# Fitting a nanobody to barstar

Our target was a barstar from Actinomycetes, a member of the family known for inhibiting the ribonuclease barnase. The site was mostly helical, mixing hydrophobic and charged side chains with exposed backbone. Every structure and binding outcome here was a computational prediction, not a measured result.

Here was the target: MDYLEIFKMARDRPRMLGLDGSFVAAAAFVNGCDAGNSWRLLDGFREWLATGLGDGANLSWQALVVRHSLSGGSPNSPAELVGEGENSVAVARLFELLEEFWEVRQKRSLAGIFAQYTKVFG

And here was the starting nanobody: EVQLVESGGGVVQPGRSLRLSCAASGFDIGFFRMHWVRQAPGKGLEWIGNIRPSGTTNYNPSLKSLVTISRDDSTNTLYLQMNSLRAEDTAIYYCARSLAEYAEKNYWGKGTLVTVSS

Modelled complex:
Amino acid sequence: MDYLEIFKMARDRPRMLGLDGSFVAAAAFVNGCDAGNSWRLLDGFREWLATGLGDGANLSWQALVVRHSLSGGSPNSPAELVGEGENSVAVARLFELLEEFWEVRQKRSLAGIFAQYTKVFG
Amino acid sequence: EVQLVESGGGVVQPGRSLRLSCAASGFDIGFFRMHWVRQAPGKGLEWIGNIRPSGTTNYNPSLKSLVTISRDDSTNTLYLQMNSLRAEDTAIYYCARSLAEYAEKNYWGKGTLVTVSS
């Protein structure tokens, strides 16, 4: 199954997958897909996200996505998302970031992603 | 530290070409989407285009025929080539970094001024 197509469906038609439009539900879906792929679907995602912020080396990828989706303030976790608007932005950002991430991992390799992470935090 | 430093701006005559540079430090530009954005005097920000980690470029349709974005991974430098410059291209030109097309651009250069004047 093509995960880009599944994730486009999760973004555009969440109810087809039993998702309610919240970030928590979308993140749980992605995490389940990762589990179904021996936890290798998201290899390097957390590291790439943290490198992009220049911060958050101790955060989950879910928290890092939230940080990438909101300007100003500093929500540190999905539980801090308030209302439909913030959830909708965070969900859109999650799937946008996943698509970009797989292009980066394919073109620059997982080892390259870890090297960038070490360069920033290391 | 993450830094973006634009250069290559100045006063140029209409009809000429100009290449701007954006030197990046503290990260490898090949892992992020890199953008060019400009701001004409008294106007808002105008997105020019970006280049993906893959090398694929995307452009503002109104500027597509006039600009080319490229990057040199070995020197960690982003470029903007502008052709057939006109007075309306007078602006401060910024480079910026994001993780994705619509994700926040969280690092910006200070800009380089281009003045197109006879």
């Amino acid at each position: 199954m093509d995960y880009l197509e599944i994730f486009k469906m999760a973004r555009d038609r969440p109810r087809m997958l039993g998702l309610d439009g919240s970030f928590v539900a979308a993140a749980a879906f992605v995490n389940g897909c990762d589990a179904g792929n021996s936890w290798r679907l998201l290899d390097g995602f957390r590291e790439w996200l943290a490198t992009g912020l220049g911060d958050g080396a101790n955060l989950s990828w879910q928290a890092l996505v939230v940080r990438h989706s909101l300007s100003g303030g500093s929500p540190n976790s999905p539980a801090e998302l308030v209302g439909e608007g913030e959830n909708s932005v965070a969900v859109a950002r999650l799937f946008e970031l996943l698509e970009e991430f797989w292009e980066v991992r394919q073109k620059r390799s997982l080892a390259g992603i870890f090297a960038q992470y070490t360069k920033v935090f290391g | 530290e993450v830094q973006l430093v634009e250069s290559g701006g100045g006063v140029v005559q209409p009809g000429r070409s100009l290449r701007l540079s954006c030197a990046a430090s503290g990260f490898d530009i090949g892992f992020f989407r890199m953008h060019w954005v400009r701001q004409a005097p008294g106007k808002g920000l105008e997105w020019i285009g970006n280049i993906r980690p893959s090398g694929t470029t995307n452009y503002n349709p109104s500027l597509k025929s006039l600009v080319t974005i490229s990057r040199d991974d070995s020197t960690n430098t982003l470029y903007l080539q502008m052709n057939s410059l006109r007075a309306e291209d007078t602006a401060i030109y910024y480079c910026a970094r994001s993780l994705a097309e619509y994700a926040e651009k969280n690092y910006w250069g200070k800009g380089t001024l281009v003045t197109v004047s006879s």

Numbering ran sequentially along each chain, without an antibody scheme. All mutations were in the nanobody, each made on the best design so far, which I'll call the parent sequence.

## 1. R33->V and Y102->S

In CDR1, R33 formed a salt bridge with target E100. In CDR3, Y102 lay against target E96 and made backbone hydrogen bonds with target R93 and E96. The double mutant scored above the start and became the parent sequence. V33 only grazed E100, while S102 kept the backbone bonds and added a hydrogen bond to E96. That bond may have helped, but neither mutation was tested alone.

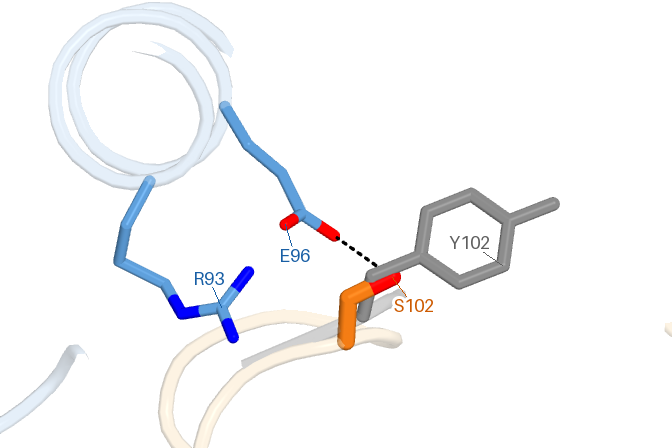
Y102->S beside target R93 and E96, with the old side chain gray, the new one orange and target residues blue. Here and below, any dashes link polar atoms that lie close in one sampled model; the text follows the consensus of the predictions, so the two can differ.

## 2. F32->D

The ring of F32, in CDR1, rested on target T51 and G52. With aspartate there, the design scored far below the parent sequence and had no reliable pose. Presumably a short, charged group could not replace a ring covering that surface.

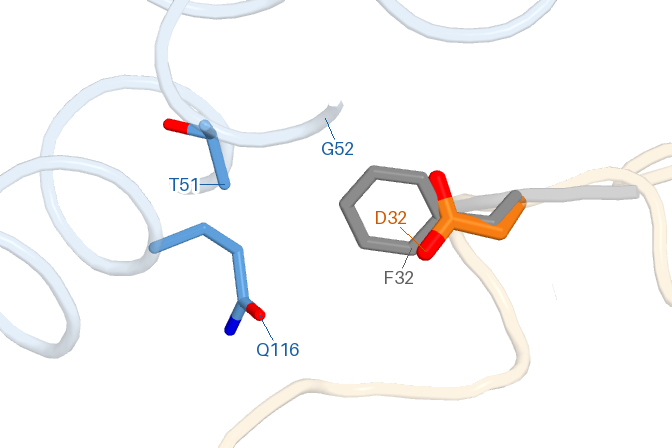
F32->D overlaid on the earlier pose, near target T51, G52 and Q116.

## 3. G30->K and L99->Y

G30 in CDR1 made a backbone hydrogen bond to target R108, and L99 in CDR3 nestled among target W48, L49, G52, H68 and L97. This pair landed far below the parent sequence, and the model could not place it with confidence. Lysine may have repelled R108, or tyrosine may have crowded the leucine's pocket.

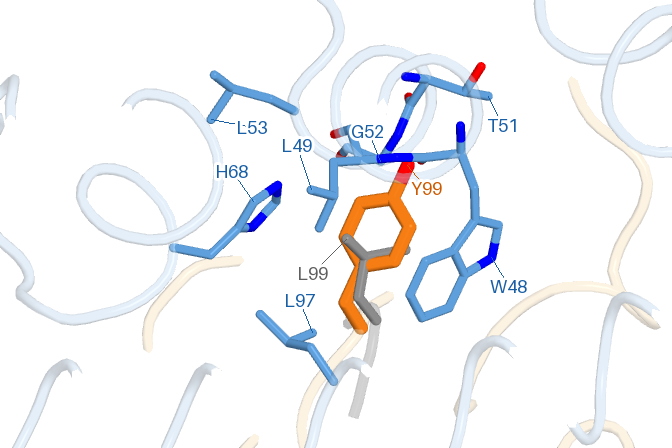
L99->Y overlaid on the earlier pose, among target W48, L49, H68 and L97.

## 4. F32->L and A100->N

F32 covered target T51 and G52, while A100 in CDR3 leaned on target E96. The result scored below the parent sequence. The pose shifted, with L32 still against T51 and G52 but N100 just brushing target D55. Either mutation could have caused the move.

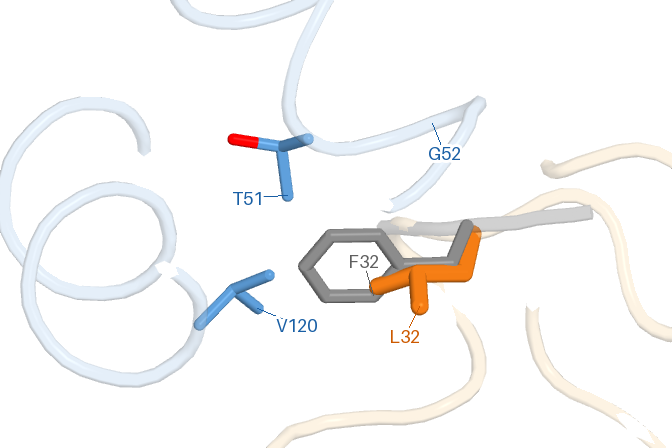
F32->L near target T51, G52 and V120, with the old binder overlaid on the new pose.

## 5. F32->S

What about serine in place of the ring on target T51 and G52? It scored far below the parent sequence, and no dependable pose emerged. Since neutral serine fared like aspartate, lost hydrophobic packing seemed a better explanation than charge alone.

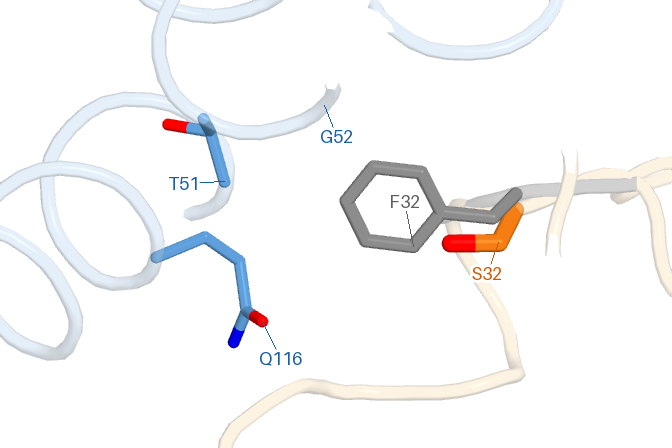
F32->S overlaid on the earlier pose, near target T51, G52 and Q116.

## 6. Y107->F

Y107 in CDR3 lightly touched target G52, L53 and G54. Without its hydroxyl, the design scored about level with the parent sequence and was not kept. F107 settled against L53, and binder E104 gained a hydrogen bond to the backbone of target S71. The hydroxyl apparently mattered little in this setting.

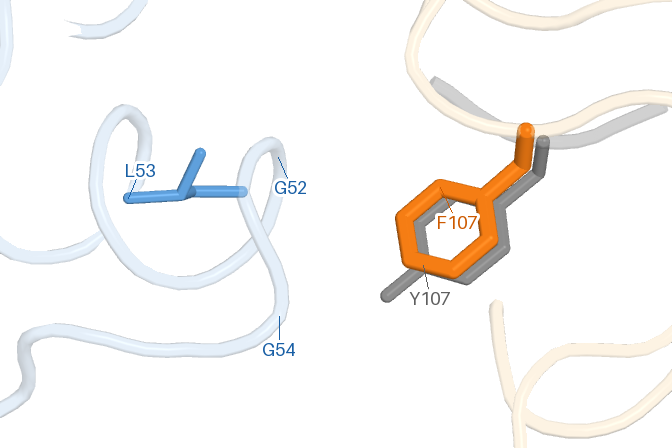
Y107->F alongside target G52, L53 and G54.

## 7. G30->D

Here aspartate replaced the CDR1 glycine whose backbone bonded to target R108. The design scored roughly even with the parent sequence, so glycine stayed. D30 packed against R108 and formed a salt bridge with it, but the binder's framework D73 lost its own bridge to that arginine. The gain and loss probably cancelled.

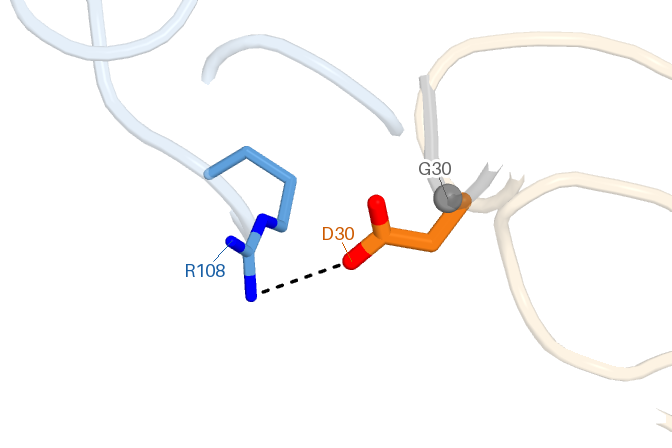
G30->D next to target R108.

## 8. S102->H

S102 held target R93 and E96 through hydrogen bonds. Histidine scored above the parent sequence and was carried forward. It packed against both residues while still hydrogen-bonding to E96. Nearby, binder A100 reached target L97, and binder E104 made a backbone-to-backbone bond with target H68. A better-seated CDR3 seemed to outweigh one drawback, the approach of binder E101 to the similarly charged target E96.

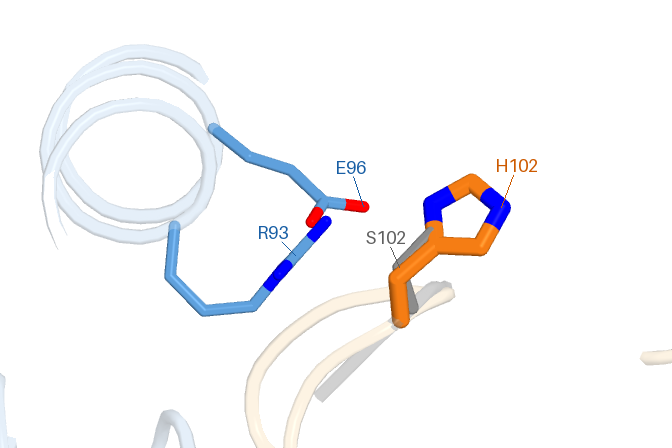
S102->H beside target R93 and E96.

## 9. H102->Q

Next, glutamine replaced the histidine lying against target R93 and E96. This scored below the parent sequence. Q102 made backbone bonds to both but packed only against E96, and the neighboring contacts that had arrived with histidine disappeared. That suggested the ring helped position the loop.

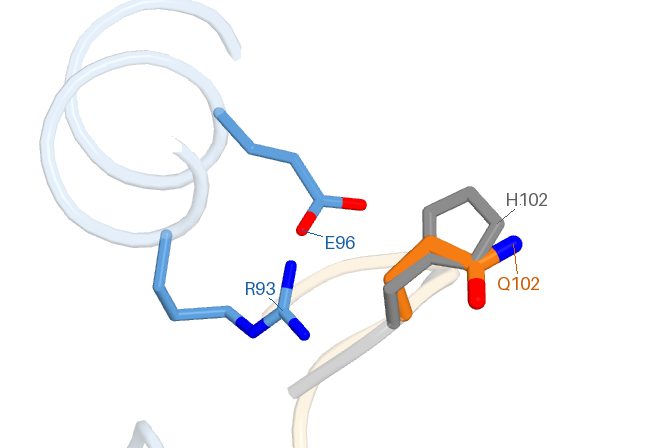
H102->Q beside target R93 and E96.

## 10. L99->W

L99 occupied the largely hydrophobic pocket of target W48, L49, G52, H68 and L97. Tryptophan put the design far below the parent sequence, without a convincing pose. The likely trouble was too much bulk for a leucine-sized space, which would also fit the earlier design carrying tyrosine here.

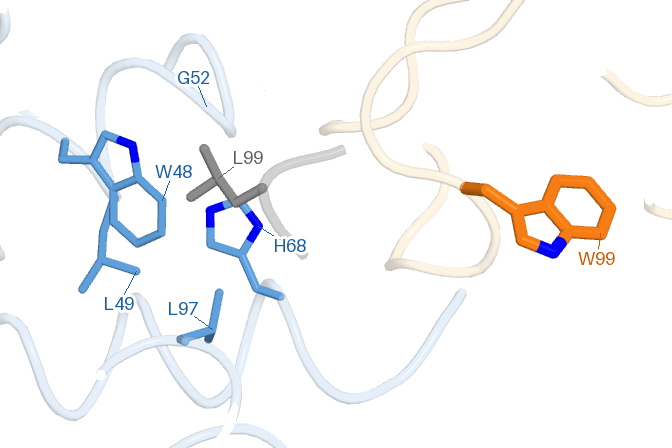
L99->W overlaid on the earlier pose, among target W48, L49, G52, H68 and L97.

## 11. A103->S

A103 in CDR3 made only glancing contact with target H68, R93, E96 and L97. Adding a hydroxyl gave a design that scored far below the parent sequence and could not be reliably placed. Those faint contacts did not explain so large a drop, though a poorly satisfied polar group was one possibility.

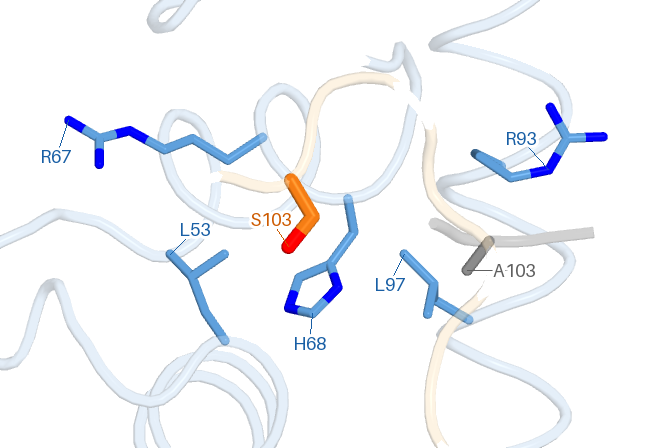
A103->S overlaid on the earlier pose, near target L53, H68, R93 and L97.

## 12. R97->A

At the base of CDR3, R97 hydrogen-bonded to the backbone of target T51 and G52. The alanine design scored far above the parent sequence and took its place. A97 itself had no lasting target contact. However, binder N106 now bonded to the backbone of G52, and binder Y107 bonded to that of T51 while covering G52. Binder E101 also no longer crowded the charge of target E96. Removing the long arginine plausibly let its neighbors fit more closely.

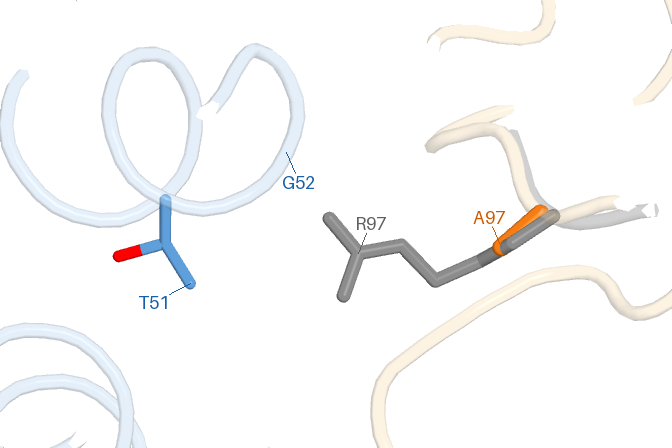
R97->A near target T51 and G52.

## 13. R52->G

In CDR2, R52 formed a salt bridge with target E100. Glycine scored far below the parent sequence and made no stable contact. Binder D28 lost a hydrogen bond to target Q116 and a bridge to target K119, and binder H102 stopped packing against target R93. New contacts from binder F32 and S54 did not compensate. The arginine may have steadied the whole interface.

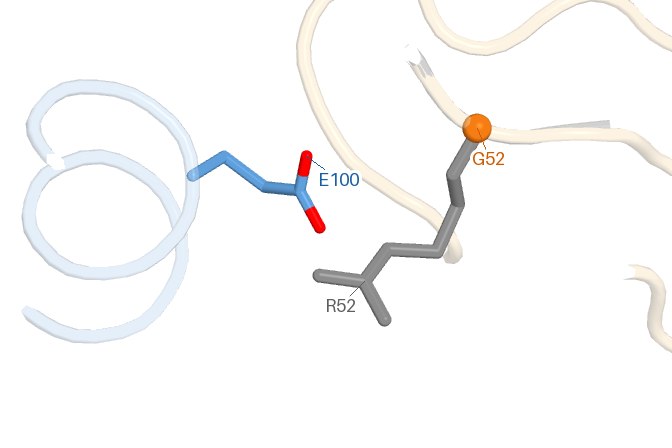
Binder R52->G near target E100.

## 14. D28->H

D28 in CDR1 lay against target Q116, hydrogen-bonded to it, and paired with target K119. With histidine, the design fell far below the parent sequence, leaving its pose uncertain. Losing the salt bridge to that lysine was a likely cause.

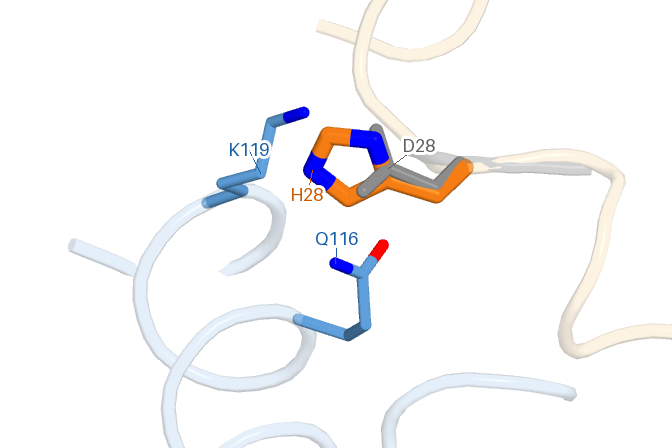
D28->H overlaid on the earlier pose, beside target Q116 and K119.

## 15. G26->V and P53->E

G26 in CDR1 skimmed target K119 and V120. P53 in CDR2 pressed on target E100 and V104, with a backbone bond to target R108. Together the mutations scored far below the parent sequence and yielded no trustworthy pose. Glutamate may have been repelled by target E100 and E103, or valine may have strained CDR1.

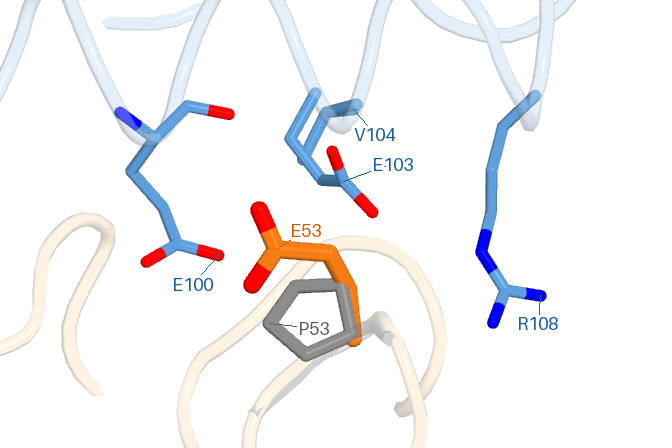
P53->E overlaid on the earlier pose, near target E100, E103, V104 and R108.

## 16. D28->E and A103->Q

D28 engaged target Q116 and K119, and A103 now rested on target R93. This design came in far below the parent sequence. E28 scarcely reached Q116, Q103 found no consistent partner, and binder S54, E101 and H102 each lost a contact. Keeping the charge did not preserve the K119 bridge, although either longer side chain could have disturbed the fit.

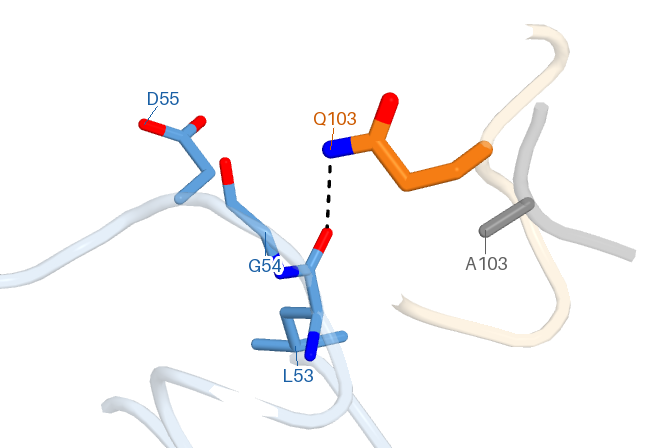
A103->Q near target L53, G54 and D55, with the old binder overlaid on the new pose.

## 17. A103->Q and E104->T

A103 sat against target R93, while its neighbor E104 touched target H68 and S71 and shared a backbone bond with H68. The pair scored below the parent sequence. Q103 hydrogen-bonded to target R93 and E96 and reached target L97, while T104 still contacted H68 and S71. Despite further gains elsewhere, binder E101 lost its backbone bond to E96, and binder H102 its packing against R93. Those losses perhaps mattered more, but neither mutation could be singled out.

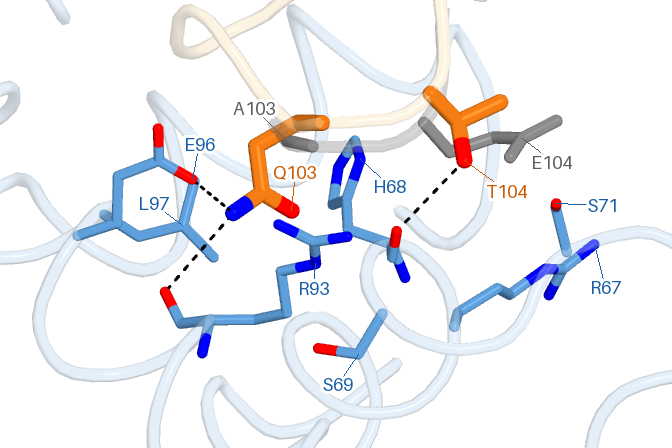
A103->Q and E104->T among target H68, S71, R93, E96 and L97.

## What the predictions favored

The best was design 12, which carried R33->V, Y102->H and R97->A and scored far above the start, with a confidently predicted interface.

Its sequence was: EVQLVESGGGVVQPGRSLRLSCAASGFDIGFFVMHWVRQAPGKGLEWIGNIRPSGTTNYNPSLKSLVTISRDDSTNTLYLQMNSLRAEDTAIYYCAASLAEHAEKNYWGKGTLVTVSS

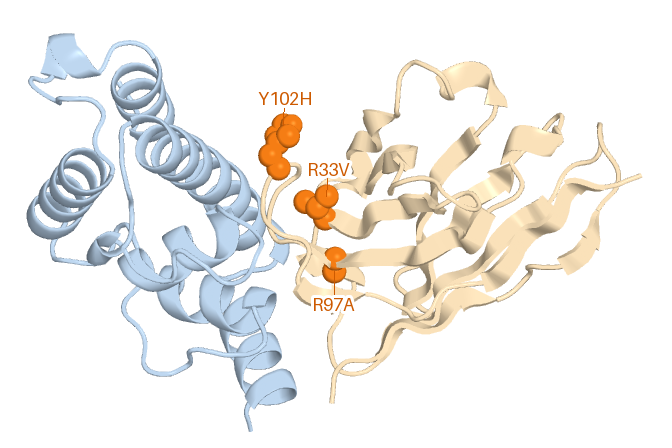
The whole final complex, with the target pale blue, the binder pale orange and side chains differing from the start as orange spheres.

So what did this target want? The predictions favored hydrophobic groups of the appropriate size: binder L99 in the pocket around target W48, and binder F32 over target T51. Binder F31 and P53 covered the area around target V104, though neither was tested alone.

Around these, they favored complementary charges, with binder D28 facing target K119, binder R52 facing target E100, and binder D73 facing target R108. In CDR3, they preferred histidine at 102 against target R93 and E96, and alanine at 103 and 97, the latter apparently leaving room for binder N106 and Y107 to reach the target's backbone.

They disfavored large aromatics at binder position 99, small polar residues at 32, polar replacements at 103, and loss of the charges at 28 and 52. They also gave reason to judge each contact by its effect on the rest: a new salt bridge could merely displace another, while giving up one residue's hydrogen bonds could greatly improve predicted binding.